# Substitutions in a nanobody against an archaeal zinc-binding protein

The target is a zinc-binding protein from Archaea: MVRNVNENSQKENEKEILLVSCSGASNTGTLSDCVVRELVNENPKKYKLLCLPALALGRKNAMESLKNASHIIVLDGCAMKCATQILQEKGRSPDVSIELAKDCGIKKNMIPTCEKEDVKKIKELVKRATENW

The starting nanobody, numbered sequentially along its chain, is: QVQLQESGGGLVQAGGSLRLSCVASGRLSSDIVMVWFRQAPGKERKFVAAIDESQTLYAESVKGRFTISRDNAKNTVHLQMNSLKPEDTAVYYCHSYDTPTRASYWGKGTQVTVSS

Structure prediction before any mutation:
Amino acid sequence: MVRNVNENSQKENEKEILLVSCSGASNTGTLSDCVVRELVNENPKKYKLLCLPALALGRKNAMESLKNASHIIVLDGCAMKCATQILQEKGRSPDVSIELAKDCGIKKNMIPTCEKEDVKKIKELVKRATENW
Amino acid sequence: QVQLQESGGGLVQAGGSLRLSCVASGRLSSDIVMVWFRQAPGKERKFVAAIDESQTLYAESVKGRFTISRDNAKNTVHLQMNSLKPEDTAVYYCHSYDTPTRASYWGKGTQVTVSS
């Protein structure tokens, strides 16, 4: 007896968390990308990555992911909050939003790398926020 | 084992403020994440705010109104709640998570009631 349950479980009890990052050119934009990709790689059944350019263009699969997500977490690198704005233009507000420069006290620069310790700490904060999800 | 005790809840009118405190019986090292959750009657427990050594994270519904802070000398975490709304009515729970050991603990909660 194997597996018809798996086809249906995705609809009824998946607590999918859609992760959205600005993935911009700065260190904090890069950090947003690093954090979300590590979360998805660690637990791909819980965390799903949204393709932000596809959402901005209104592509069908991105819009469906947005519509079907139980929860949405947005990481923006700076006060421009481009990822948040795109999400809101498409009709959804995030459940959690992070402005990395402000909320995590990381000085923005244009070096497109992410520090391992920053990734580790922010990843843990997201995991704690989603513990009950 | 860590014990957590919340305080500072109560009845307040909409627009008002409350300051919650959570005192931990053990040390709040830099590897501990402290979290506030809340649970309204008949609802699931929802994330409110988290703080590690210095970085913070907020639920969108409270961002700009609530401030989480940490006083390691007193093993205490605070939640300053401003511009309270009736939808903030809930039992507020303090939660600690020790990252290296994955040990987690919950307080017993403190009631916050916001009247319109």

All structures and binding outcomes here are computed rather than measured.

## Trial 1: D52R, E53D, Y58W

In the binder's CDR2, D52 grazes target K121 and L125, E53 forms a salt bridge with K121, and Y58 brushes target V96 and S97. With these substitutions, predicted affinity falls sharply, so the starting design remains the incumbent.

R52 packs against K121 and L125 and hydrogen-bonds to the K121 backbone, D53 keeps the bridge, and W58 makes only light contact. Binder K63 nears the like-charged target K81, but the contacts do not clearly explain the loss.

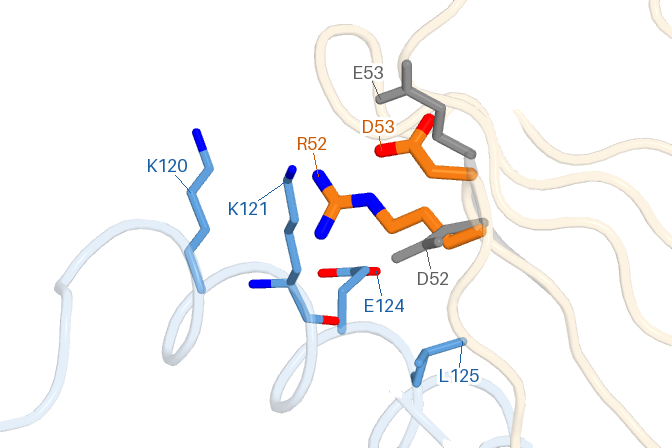
D52R and E53D near target K120, K121, E124 and L125, with old side chains gray, new ones orange and target residues blue. Here and below, any dashes link polar atoms that lie close in one sampled model; the text counts only contacts that most of the models share.

## Trial 2: Y97F, S104P

In CDR3, Y97 rests against target R128, while S104 has no stable contact. The variant is a much poorer predicted binder and is dropped.

F97 still meets R128 and P104 grazes target E131, but binder T99 loses target E124. Either the missing hydroxyl or proline's backbone constraint may unsettle the loop.

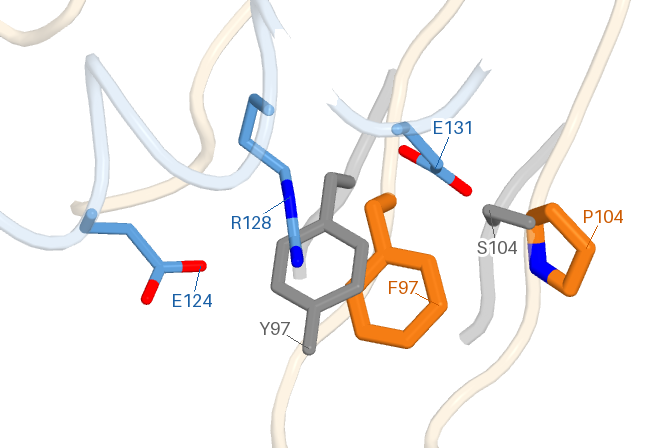
Y97F and S104P beside target E124, R128 and E131.

## Trial 3: D52F, Q55G, D98N

Binder D52 skims target K121 and L125, Q55 in CDR2 packs against target C104, and D98 in CDR3 has no steady partner. Predicted binding is far weaker, and the incumbent stands.

F52 packs against L125, but G55 only brushes target D103. Binder V33 and V35 lose target R128, and binder F37 loses target N132. Removing the side chain at 55 may let the binder shift, though that change is not isolated.

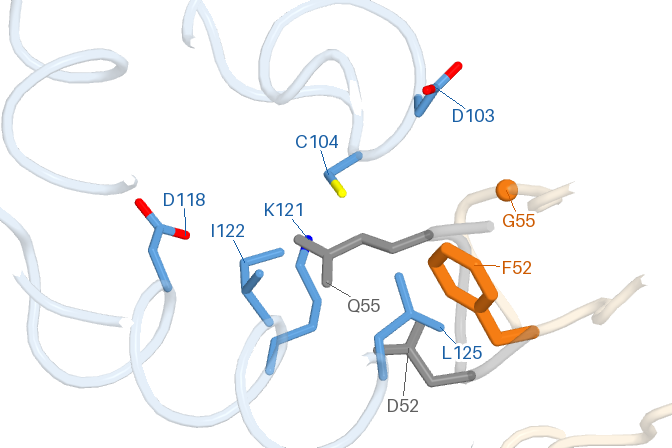
Q55G and D52F with target D103, C104, D118, K121, I122 and L125.

## Trial 4: S29D, Q55F, D98H

Binder Q55 lies against target C104, while S29 in CDR1 and D98 make no lasting contact. Predicted affinity rises, and this variant becomes the incumbent.

F55 packs among target C104, I106, D118, K121 and I122, although binder F37 loses target N132. The ring plausibly fills a partly hydrophobic patch better than polar glutamine. D29 and H98 still lack steady partners, but their contribution cannot be excluded.

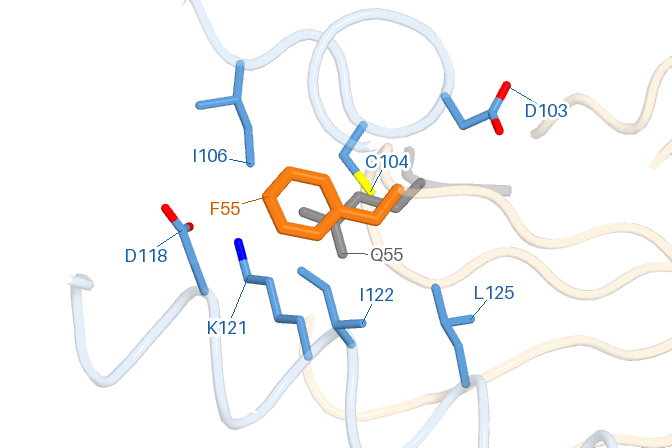
Q55F among target C104, I106, D118, K121 and I122.

## Trial 5: H95N, Y97W

In the incumbent's CDR3, H95 lightly touches target E131 and Y97 lies against target R128. By the model, the variant is far less likely to bind, and it is discarded.

No reliable pose emerges, so the new contacts are unknown. The larger indole may fit poorly beside R128, or the loop may need its histidine.

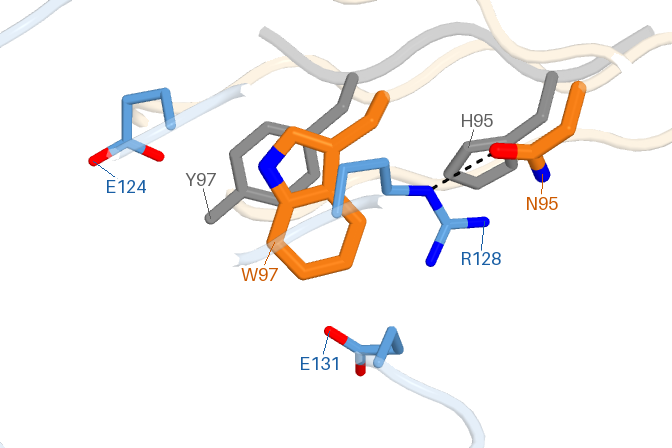
Y97W and H95N with target E124, R128 and E131.

## Trial 6: D31A, L57Y, Y97A

Binder D31 in CDR1 grazes target K120, L57 in CDR2 nestles among target V96, I98, L125 and V126, and binder Y97 meets target R128. This combination underperforms badly in silico and is not kept.

The binder cannot be placed with confidence. Tyrosine may be too large and polar for leucine's hydrophobic site, and alanine would offer R128 little surface.

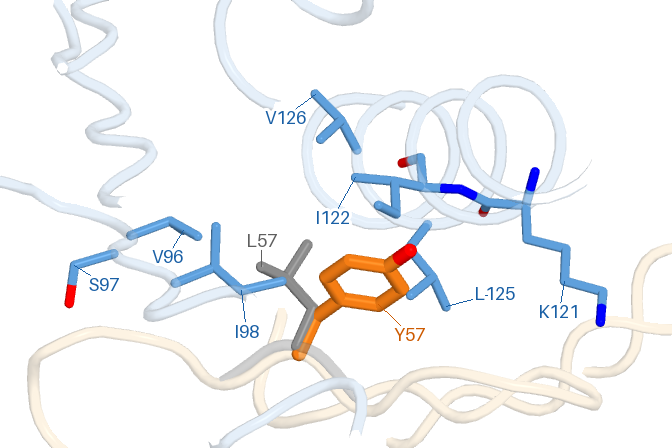
L57Y, overlaid on the earlier design's pose, with target V96, I98, L125 and V126.

## Trial 7: D31N, Y58T, T99S

Binder D31 skims target K120, binder Y58 brushes target V96 and S97, and T99 in CDR3 packs against target E124. Predicted affinity is essentially unchanged, so the incumbent stays.

Each new residue keeps its predecessor's contacts, suggesting that the charge at 31, ring at 58 and methyl at 99 are dispensable here.

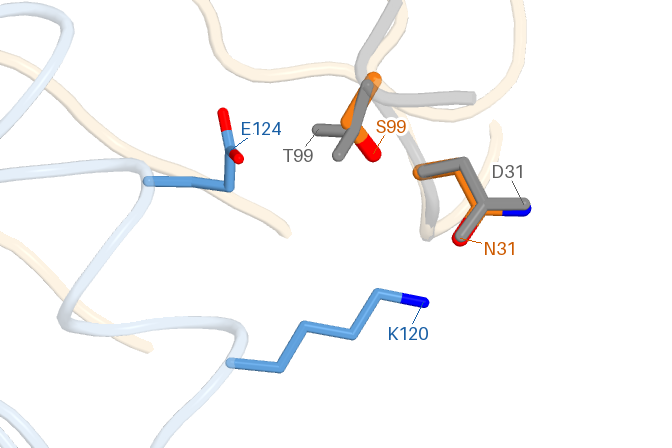
T99S and D31N near target K120 and E124.

## Trial 8: V33S, Y97E

V33 in CDR1 and Y97 in CDR3 both press against target R128. Predicted affinity falls steeply, and neither substitution is retained.

The pose is too uncertain to assign contacts. Although glutamate could pair with arginine, R128 may prefer nonpolar and aromatic surfaces along its side chain, which both substitutions remove.

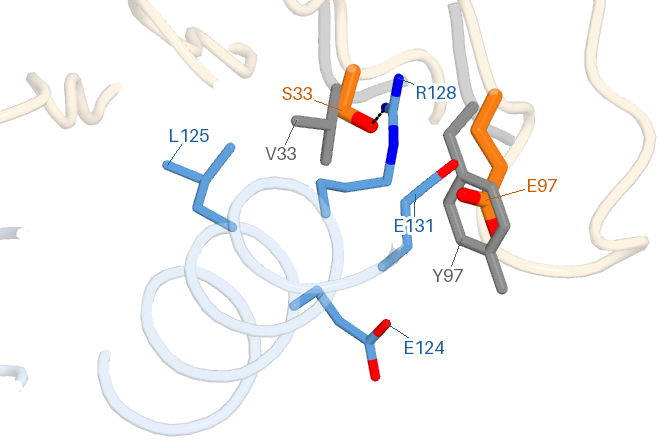
V33S and Y97E with target E124, L125, R128 and E131.

## Trial 9: V33I, Y58N

Binder V33 contacts target R128, and binder Y58 lightly touches target V96 and S97. The variant performs about equally in silico, leaving the incumbent in place.

I33 reaches target E124 as well as R128, and N58 stays peripheral. Binder D52 loses its packing and E53 its salt bridge with target K121, so gains and losses may cancel.

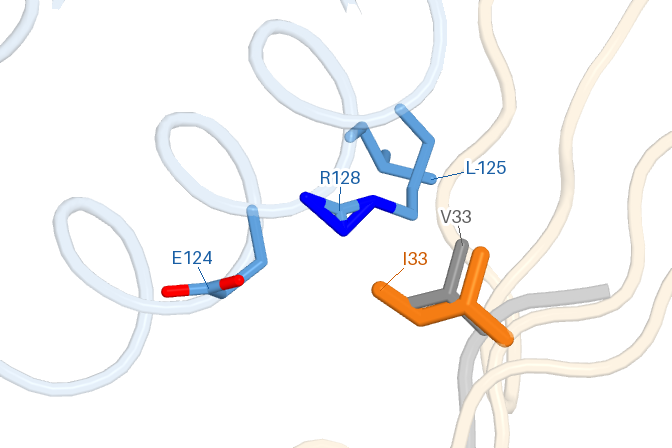
V33I beside target E124, L125 and R128.

## Trial 10: D52R

In the incumbent, D52 packs against target K121. Arginine here gives a better predicted binder, which becomes the incumbent.

R52 packs against the same lysine, so the contacts leave the gain unexplained. Its long, positive side chain might suit a helix that also carries target E124. The substitution was part of the losing set in trial 1, so its value may depend on its neighbours.

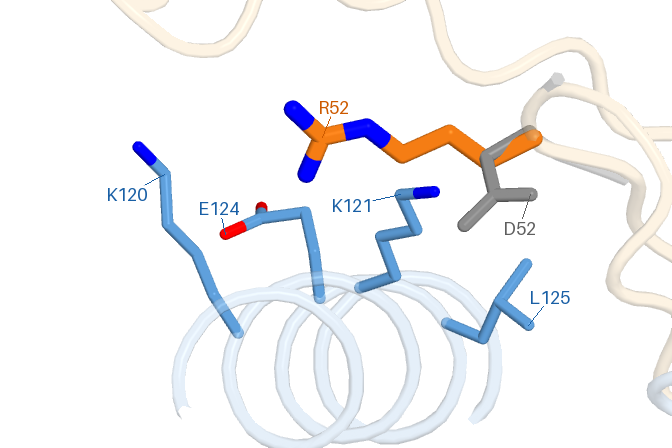
D52R beside target K120, K121, E124 and L125.

## Trial 11: V35Y, L57V, Y97L

V35 in CDR1 touches target R128, binder L57 sits among target V96, I98, L125 and V126, and binder Y97 meets target E124 and R128. Predicted binding is much weaker, and the incumbent holds.

Y35 hydrogen-bonds to the E124 backbone and packs against target R128 and A129. However, V57 loses V96 and V126, L97 loses E124, and binder V33 loses E124 and R128. New polar contacts, including a salt bridge from binder R102 to E124, apparently cannot replace this packing.

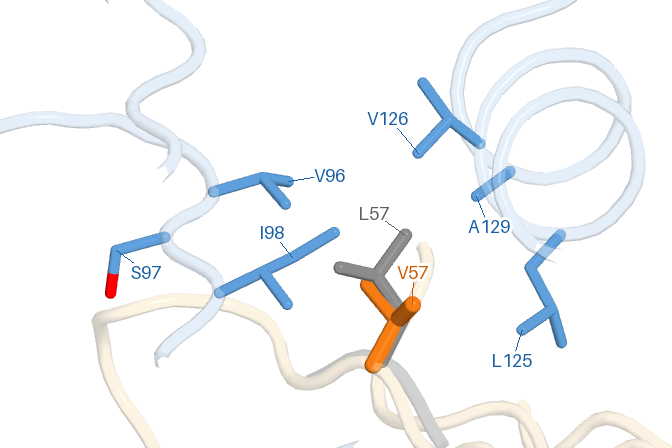
L57V among target V96, I98, L125, V126 and A129.

## Trial 12: I51R, L57I

In CDR2, I51 grazes target L125, while L57 contacts target V96, I98, L125 and V126. By the model, the variant is about as likely to bind as the incumbent, which is retained.

R51 remains marginal, and I57 preserves leucine's contacts. Unlike the smaller valine, isoleucine seems large enough to span this hydrophobic site.

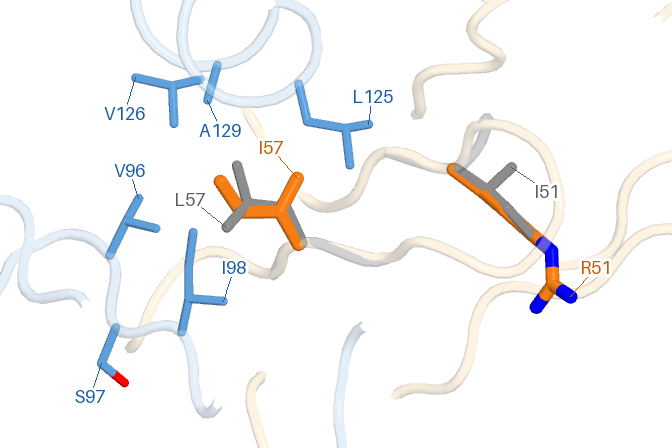
L57I and I51R with target V96, I98, L125 and V126.

## Trial 13: R52F, S54I, Y58E

Within CDR2, R52 rests on target K121, S54 skims target D103 and C104, and Y58 brushes target V96 and S97. Predicted affinity holds roughly level, and the substitutions are not carried forward.

F52 packs against target K121, E124 and L125, while I54 and E58 remain peripheral. Binder V33 and Y97 lose E124, perhaps offsetting the ring's added contact.

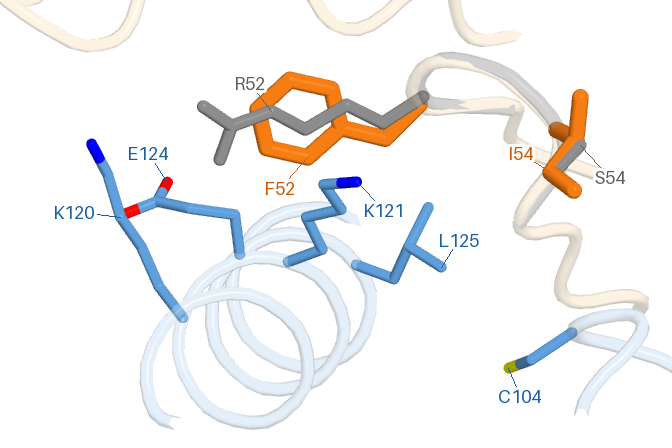
R52F and S54I near target C104, K120, K121, E124 and L125.

## Trial 14: E53D, Y58W

Binder E53 forms a salt bridge with target K121, and binder Y58 grazes target V96 and S97. The variant outperforms the incumbent in silico and replaces it.

D53 keeps the bridge, and W58 forms a backbone-to-backbone hydrogen bond with S97. Binder E60 loses packing against target D95, and binder K63 its bond to the S97 backbone. CDR2 may sit better against this strand, though neither substitution is isolated. Every substitution from trial 1 is now present, suggesting that the set depends on the changes from trial 4.

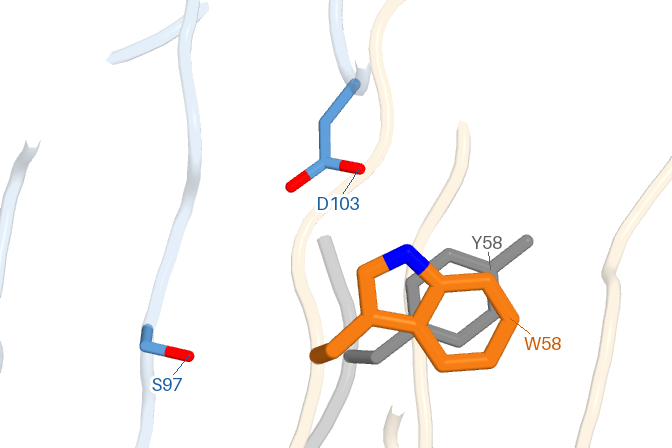
Y58W beside target S97 and D103.

## Trial 15: V33N

Binder V33 lies against target E124 and R128. Predicted binding is about as strong with asparagine, and the incumbent keeps valine.

N33 retains both contacts, and binder R52 gains packing against target L125. Size may matter more than hydrophobicity at position 33.

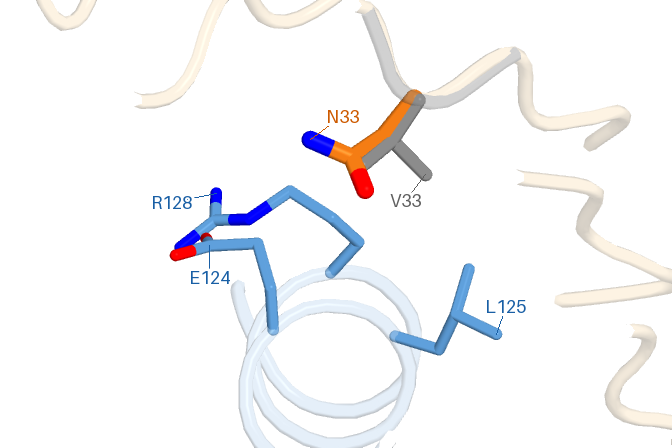
V33N beside target E124, L125 and R128.

## The final design and the target's preferences

The best design comes from trial 14 and is a far better predicted binder than the start, with a confidently modelled interface. It carries S29D, D52R, E53D, Q55F, Y58W and D98H: QVQLQESGGGLVQAGGSLRLSCVASGRLDSDIVMVWFRQAPGKERKFVAAIRDSFTLWAESVKGRFTISRDNAKNTVHLQMNSLKPEDTAVYYCHSYHTPTRASYWGKGTQVTVSS

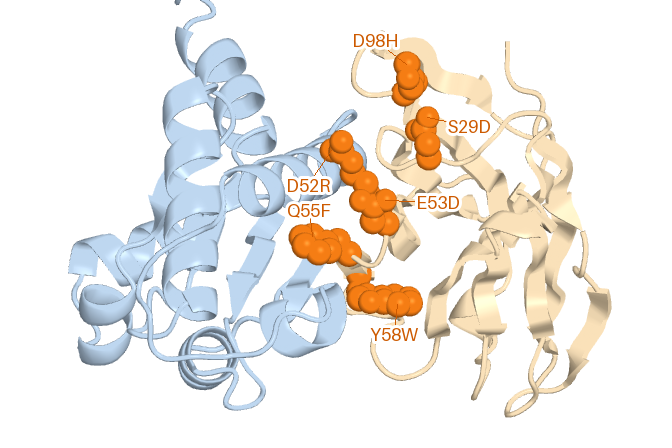
The final complex, with the target pale blue, the binder pale orange and side chains that differ from the start as orange spheres.

The predictions favor a hydrophobic core in CDR2: phenylalanine at 55 against target C104, I106 and I122, and leucine or isoleucine at 57 between target strand residues V96 and I98 and helix residues L125 and V126. With that core present, they favor arginine at 52 and an acid at 53, both meeting target K121. Position 58 tolerates varied side chains, with tryptophan favored in combination with D53.

Around the core, binder T56, W58 and E60 form backbone hydrogen bonds with target D103, S97 and D95, respectively. Framework F47 covers target V96 and A129, and framework K63 pairs with target D103. Against target E124 and R128, the predictions favor tyrosine at 97, supported by compact residues at 33, 35 and 99.

The predictions disfavor every variant that replaces binder Y97, as well as those with glycine at 55, valine or tyrosine at 57, serine at 33 or tyrosine at 35. Each of these changes comes with other substitutions, so their individual costs remain inferred.